Researcher: The target is a glutathione S-transferase family protein from Stappiaceae, possibly a single domain of it. Its site spans helices and neighbouring loops, and the binder is a 73-residue minibinder.

Target sequence: MSDPFKPDPDRLCLYGSFDSANLVVRFVLEELGLDYRFIAVDRAVRANKTPEFLKLNPQGLLPVLADPDLSEPVFETAAIILYLADKAQGLAPPFTSPERGRLLTWLFYLSNTLHADLRISFRPERYVADEAARWHLISGLEGRLIQAFDQLESAFERSGGLYVLGAEPSIVDFYAATCARWYQLYPEPKAFNRSAWPRLTAMIAKLQTRPAVIRAREMEQIPGPAFLDPQRPAIDPAALTGI

Starting binder: SLEEEFREIKANADELTLESDHALIRAYGLALVAGKATPEIKELFDQIVSTPGYYRVYKEREALADDSGSTDI

Structure prediction before any mutation:
Amino acid sequence: MSDPFKPDPDRLCLYGSFDSANLVVRFVLEELGLDYRFIAVDRAVRANKTPEFLKLNPQGLLPVLADPDLSEPVFETAAIILYLADKAQGLAPPFTSPERGRLLTWLFYLSNTLHADLRISFRPERYVADEAARWHLISGLEGRLIQAFDQLESAFERSGGLYVLGAEPSIVDFYAATCARWYQLYPEPKAFNRSAWPRLTAMIAKLQTRPAVIRAREMEQIPGPAFLDPQRPAIDPAALTGI
Amino acid sequence: SLEEEFREIKANADELTLESDHALIRAYGLALVAGKATPEIKELFDQIVSTPGYYRVYKEREALADDSGSTDI
Repeated sequence: MSDPFKPDPDRLCLYGSFDSANLVVRFVLEELGLDYRFIAVDRAVRANKTPEFLKLNPQGLLPVLADPDLSEPVFETAAIILYLADKAQGLAPPFTSPERGRLLTWLFYLSNTLHADLRISFRPERYVADEAARWHLISGLEGRLIQAFDQLESAFERSGGLYVLGAEPSIVDFYAATCARWYQLYPEPKAFNRSAWPRLTAMIAKLQTRPAVIRAREMEQIPGPAFLDPQRPAIDPAALTGI
Repeated sequence: SLEEEFREIKANADELTLESDHALIRAYGLALVAGKATPEIKELFDQIVSTPGYYRVYKEREALADDSGSTDI
């Protein structure tokens, strides 16, 4: 057993840790009905910094997806979920759809703007050592986060349905809902402004009732509901080894 | 005014709560994004966040640190 991160030769492998960026990928995998193995990467012992893990992603970050059909693993949350949607022909308009540009717009907005700002707000000590200066950073990011949720809310004006792209959910909806979850939980509990973001709220309220969302949050020991008034995982150490 | 609001918060630093800290962070953040954080406002904010009374909420955050140790969004 020389490599704890060796991917399976015949199915998808998702490398992650509970309630981390890989949660978006797990929602998408479950919604698409894809067979996969979850491989836990224990950050507490720096398993993501070992030579074995760095072969999968030299950044030492999660998530990573290994697929036997690919010559190398995929990393970046947005890249993984777009790949899976196209592979399974679900949760995204196809490349030839007139809606494809709208999918890409909001997918990369989530990845480049909203999620990036959430990550900095979660761990501002990674960016600024001085404690008082960190509060200036956190405050500026809060302003940017509010603007980002305002932009997502405005996207529903042209949706024609409950979801960002229309009547059916897409990878953008799962990613946006998960960002809303993280906003409310990390680094500290925070209310979601439902009156400012009523259509976004309605979407995530419906999305969290889907069987795939329920299964995925249960696999990660997340109490319900997943997205509105969420709770952090109630982690049993034994549950980390095989779910 | 925003300056008057921050002077009031500074004068009442021993009454800060998690909710009042969030309100301060939000108000300053929105001012920064809108280009309305004057040098006077920035100085007042710096004075507030540097006082011992303010970091009570930060201490509560540290006590509530993520149990998993492995969460990273």

How do they meet?

Modeller: All structures and binding effects here are predicted, not measured. Binder helices 2, 3 and 4 gather around the target helix carrying W135, while the binder's tail reaches target R43, R119 and F122. Each design is built from and compared with the reference, meaning the best so far.

Researcher: What does A65S do to the starting binder?

Modeller: Predicted affinity is about the same, so the reference stays. Neither alanine nor serine holds a steady target contact at this helix 4 position, although binder Y28 loses its hydrogen bond to target H136.

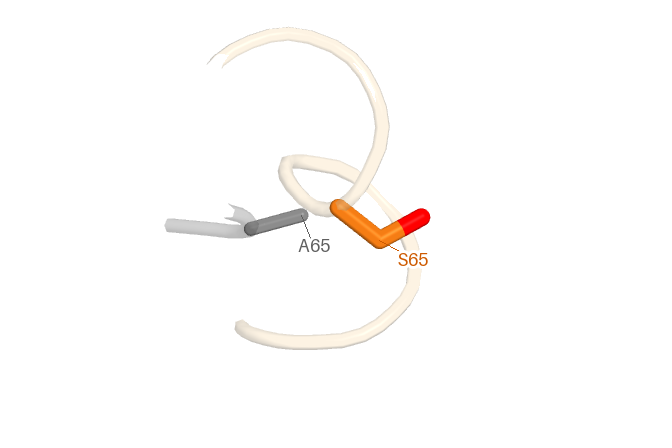
A65S, with the old binder laid onto the new pose; old side chains are gray, new ones orange and target residues blue, though none is near enough to draw here. Each close-up shows one of several predicted models, with close polar atoms joined by dashes; the text follows the consensus of the predictions, so the two can differ.

Researcher: And D21M+H22Q, in helix 2?

Modeller: A large predicted gain, making this the reference. D21 has no steady contact, whereas methionine rests against target W135. Glutamine keeps histidine's hydrogen bond to target E188 and trades contact with K190 for a hydrogen bond to the P189 backbone. A flexible, nonpolar side chain plausibly suits the tryptophan ring, but the mutations come together, so neither earns sole credit.

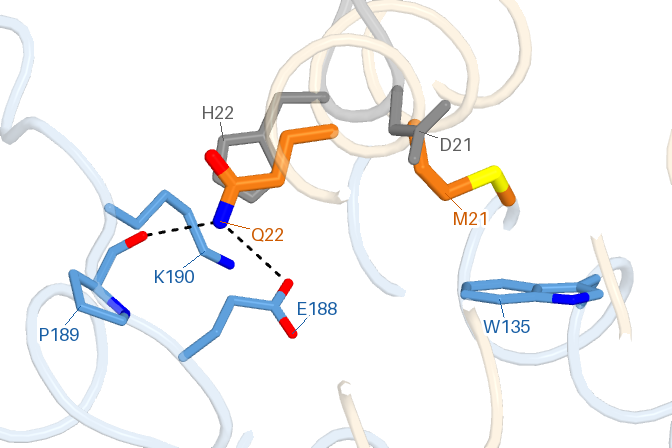
D21M+H22Q with target W135, E188, P189 and K190.

Researcher: What about R61W+A65M, in helix 4?

Modeller: Predicted affinity decreases. Binder R61 hydrogen-bonds to target S121, forms a salt bridge with E188 and touches W135, I138 and P187. Tryptophan retains only P187 and E188, with a hydrogen bond replacing the salt bridge. Binder A65 touches target F122 and P187 in this reference, while methionine keeps only P187. Either mutation could be responsible.

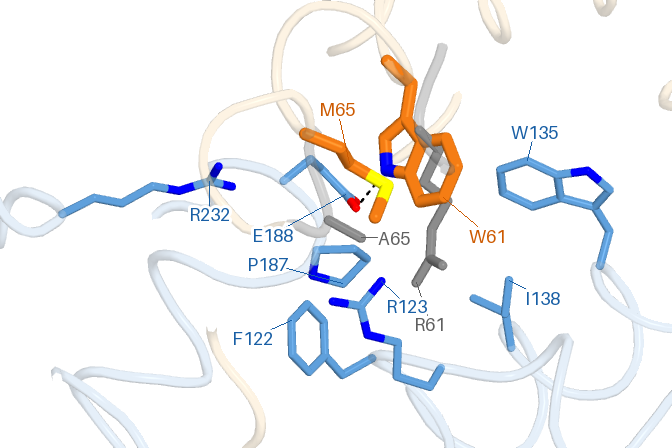
R61W+A65M with target residues including F122, W135, P187 and E188.

Researcher: How does M21F fare?

Modeller: It brings a large predicted loss. Phenylalanine still meets target W135, but binder I25 loses that contact and binder Q22 no longer lies against target E188. The rigid ring may disturb neighbours that methionine accommodates.

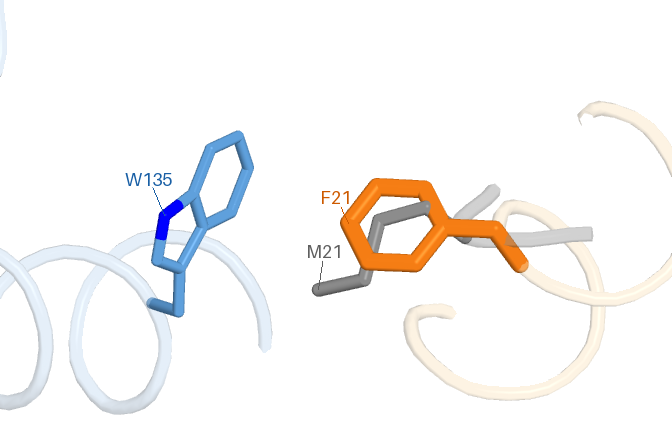
M21F beside target W135.

Researcher: What happens with R61Q?

Modeller: Predicted affinity decreases sharply. No reliable bound arrangement emerges, so glutamine's contacts are unknown. Being shorter and neutral, it cannot reproduce arginine's salt bridge to target E188, which tryptophan also lacks. That suggests the charge matters.

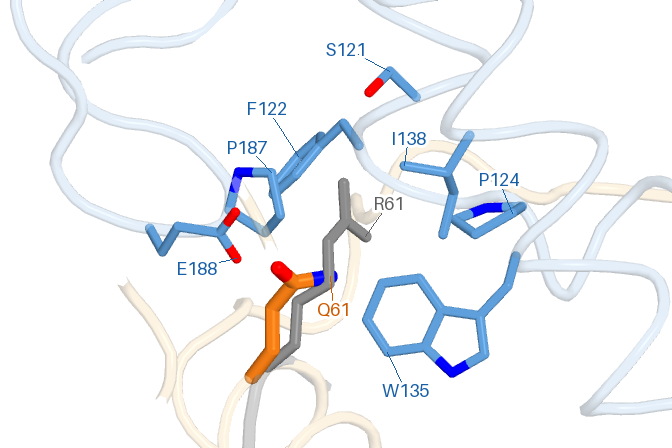
R61Q laid onto the earlier design's pose, with target residues including S121, W135 and E188.

Researcher: And M21E?

Modeller: A predicted loss. Glutamate only grazes target W135, and binder Q22 loses its hydrogen bond to target E188. A carboxylate is probably a poorer partner for the aromatic surface than methionine's nonpolar tip.

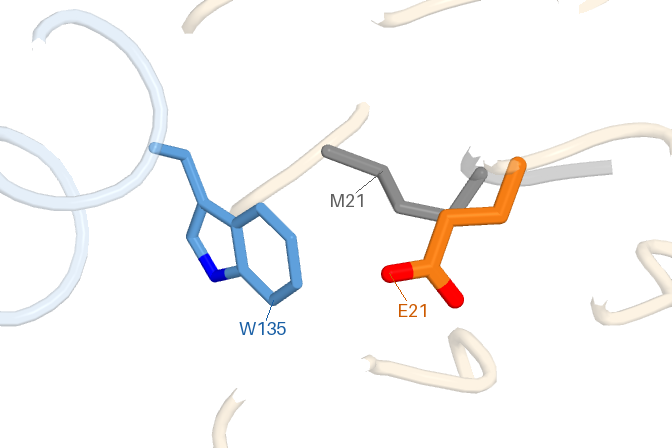
M21E beside target W135.

Researcher: What does V49E do in helix 3?

Modeller: The result is a large predicted loss. Valine sits against target W135, while glutamate hardly reaches it or A132. Binder R61 also loses its hydrogen bond to the target S121 backbone. The likely cost is placing a charge, which prefers water, where a compact hydrophobic group fits.

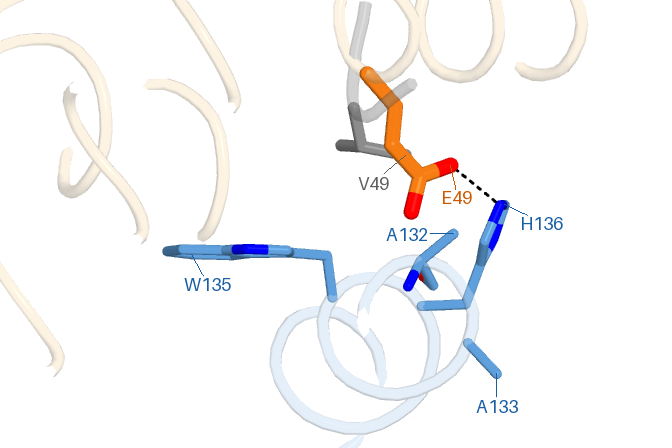
V49E with target A132, A133, W135 and H136.

Researcher: How about D67A, in helix 4?

Modeller: Predicted affinity increases, and this becomes the reference. Both side chains merely brush target R232, so direct contacts do not explain it. Nearby, the binder's A65 backbone gains a hydrogen bond to target R123, binder S68 meets target Y186, and binder S70 hydrogen-bonds to target D42. Alanine favors helices more than aspartate does and may help position this stretch.

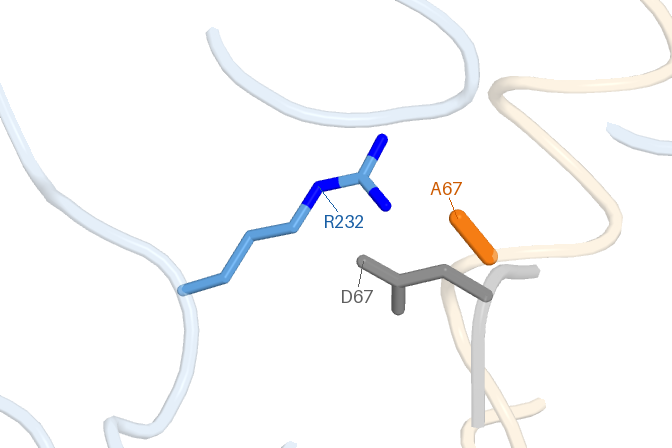
D67A beside target R232.

Researcher: What comes of M21V+F45Q?

Modeller: Predicted affinity decreases. Valine still touches target W135. In helix 3, phenylalanine lies across target W135, H136 and S139, whereas glutamine offers only a hydrogen bond to S139. Losing that broad cover could explain the result, though valine's shorter reach may contribute.

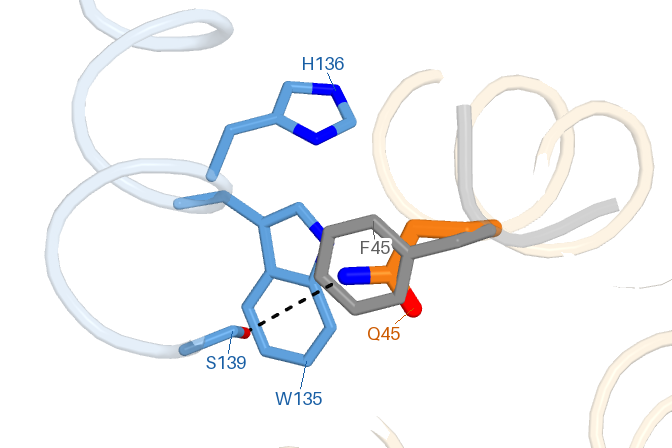
F45Q with target W135, H136 and S139.

Researcher: And A65E?

Modeller: A large predicted loss. Alanine contacts target F122, and its backbone hydrogen-bonds to R123. Glutamate instead touches target P187 and approaches the negatively charged E125, while binder D66 loses its salt bridge to target R123. Since small, neutral serine is tolerated in the starting binder, repulsion and bulk are plausible causes.

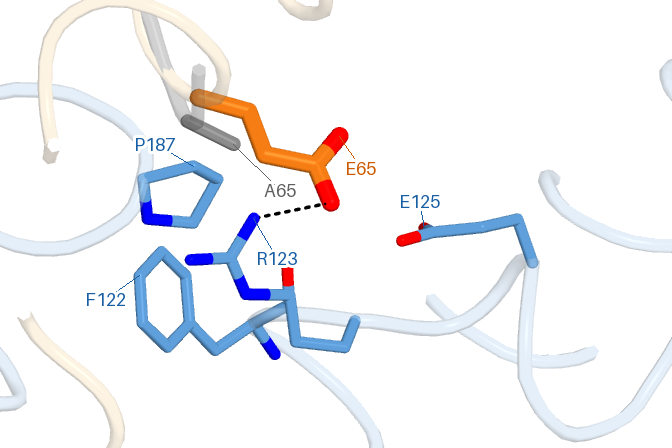
A65E with target F122, R123, E125 and P187.

Researcher: What about G29N+K59H?

Modeller: Predicted affinity decreases greatly, and the binder cannot be placed with confidence. In the reference, G29 of helix 2 skims target S139 and G143, and K59 of helix 4 forms a salt bridge with target E131. Asparagine may crowd the helices, and mostly neutral histidine may weaken the charge pairing, but their effects cannot be separated.

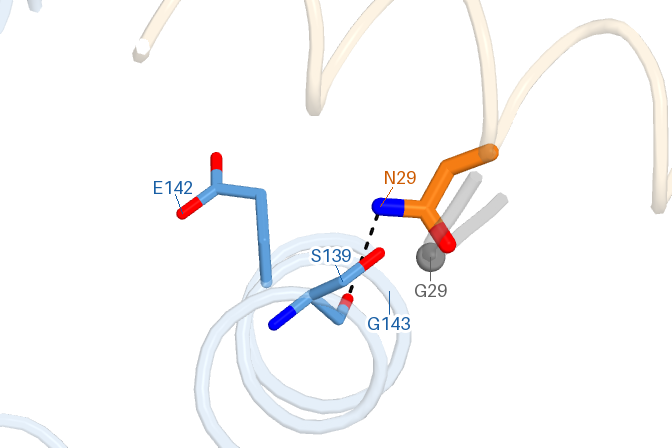
G29N with target S139, E142 and G143.

Researcher: How does Y54A fare, in helix 4?

Modeller: It gives a predicted gain and becomes the reference. Tyrosine contacts target E131, A132 and W135, whereas alanine keeps just the backbone hydrogen bond to W135. However, the backbones of binder I25 and G29 gain hydrogen bonds to target S139, and binder R26 meets target E142. Removing the ring may let helix 2 settle more closely.

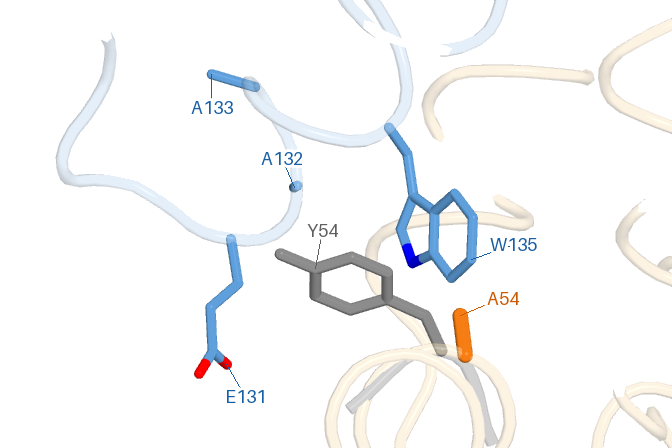
Y54A with target E131, A132, A133 and W135.

Researcher: And next door, Y55T?

Modeller: Predicted affinity is essentially unchanged, and the reference stays. Tyrosine leans on target E131 while threonine scarcely reaches it, suggesting that this contact contributes little.

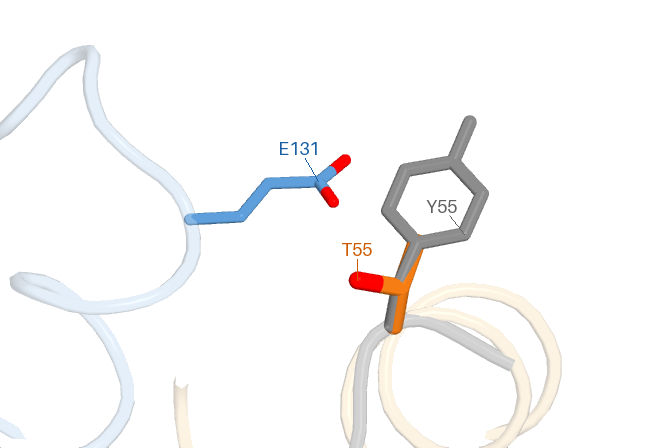
Y55T beside target E131.

Researcher: What does Y55H do?

Modeller: It is about neutral for predicted affinity and is not carried forward. Histidine keeps the contact with target E131 and adds a hydrogen bond, but binder K59 loses its salt bridge to that residue. The changes may offset each other.

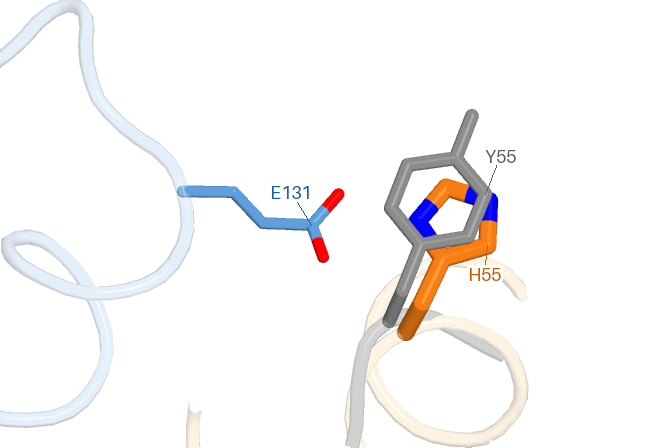
Y55H beside target E131.

Researcher: How about S70E, in the tail?

Modeller: Predicted affinity holds about level, so serine stays. Glutamate keeps the backbone hydrogen bond to target S17 but loses those to D42, R43 and A44. It lies against target D42 and R43, placing like charges together at D42. The contacts do not explain why this costs so little.

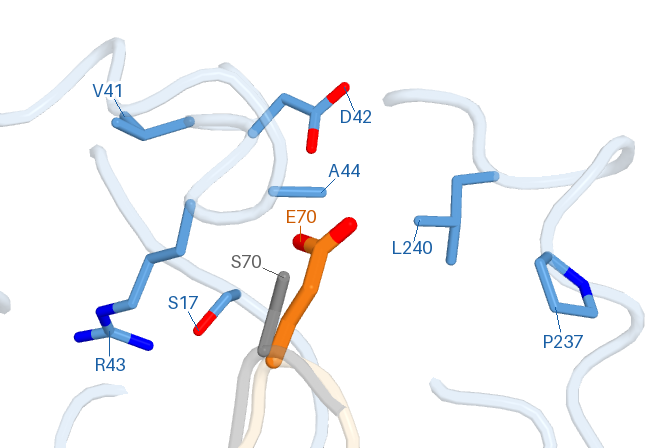
S70E with target residues including S17, D42, R43 and A44.

Researcher: Which design is best overall?

Modeller: The one carrying D21M+H22Q+Y54A+D67A, a large predicted gain over the start, with a confidently modelled interface.

Its sequence: SLEEEFREIKANADELTLESMQALIRAYGLALVAGKATPEIKELFDQIVSTPGAYRVYKEREALADASGSTDI

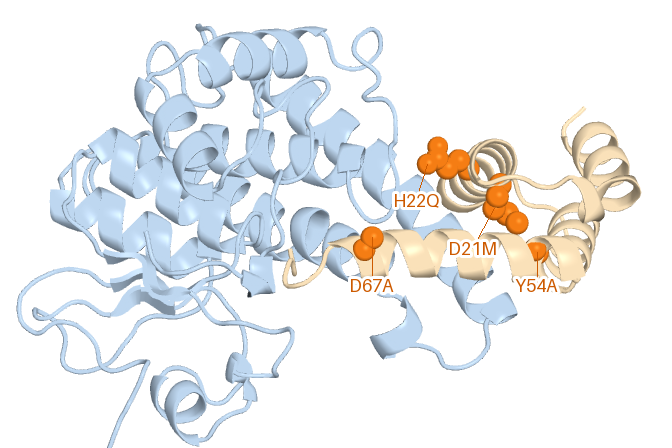
The whole final complex, with the target pale blue, the binder pale orange and side chains that differ from the start as orange spheres.

Researcher: What does this target want from a binder?

Modeller: The predictions favor nonpolar side chains around target W135, supplied by binder M21, I25, F45 and V49, with flexible methionine preferred at 21. They also favor arginine at binder 61, linking target S121 and E188. Binder Q22 meets the same E188 loop, though its benefit is seen only together with M21. In the tail, binder D72 pairs with target R43, R119 and R126, and binder I73 nestles among target L118, F122, W182 and Y186, but no mutation tests those two.

Alanine is favored at binder 54 and 67, and a small neutral residue at 65, while 55 and 70 tolerate the replacements tried. Keeping binder G29, F45 and K59 is prudent, although that evidence comes from paired mutations. The predictions argue against glutamate at binder 21, 49 or 65, phenylalanine at 21, and giving up the arginine at 61.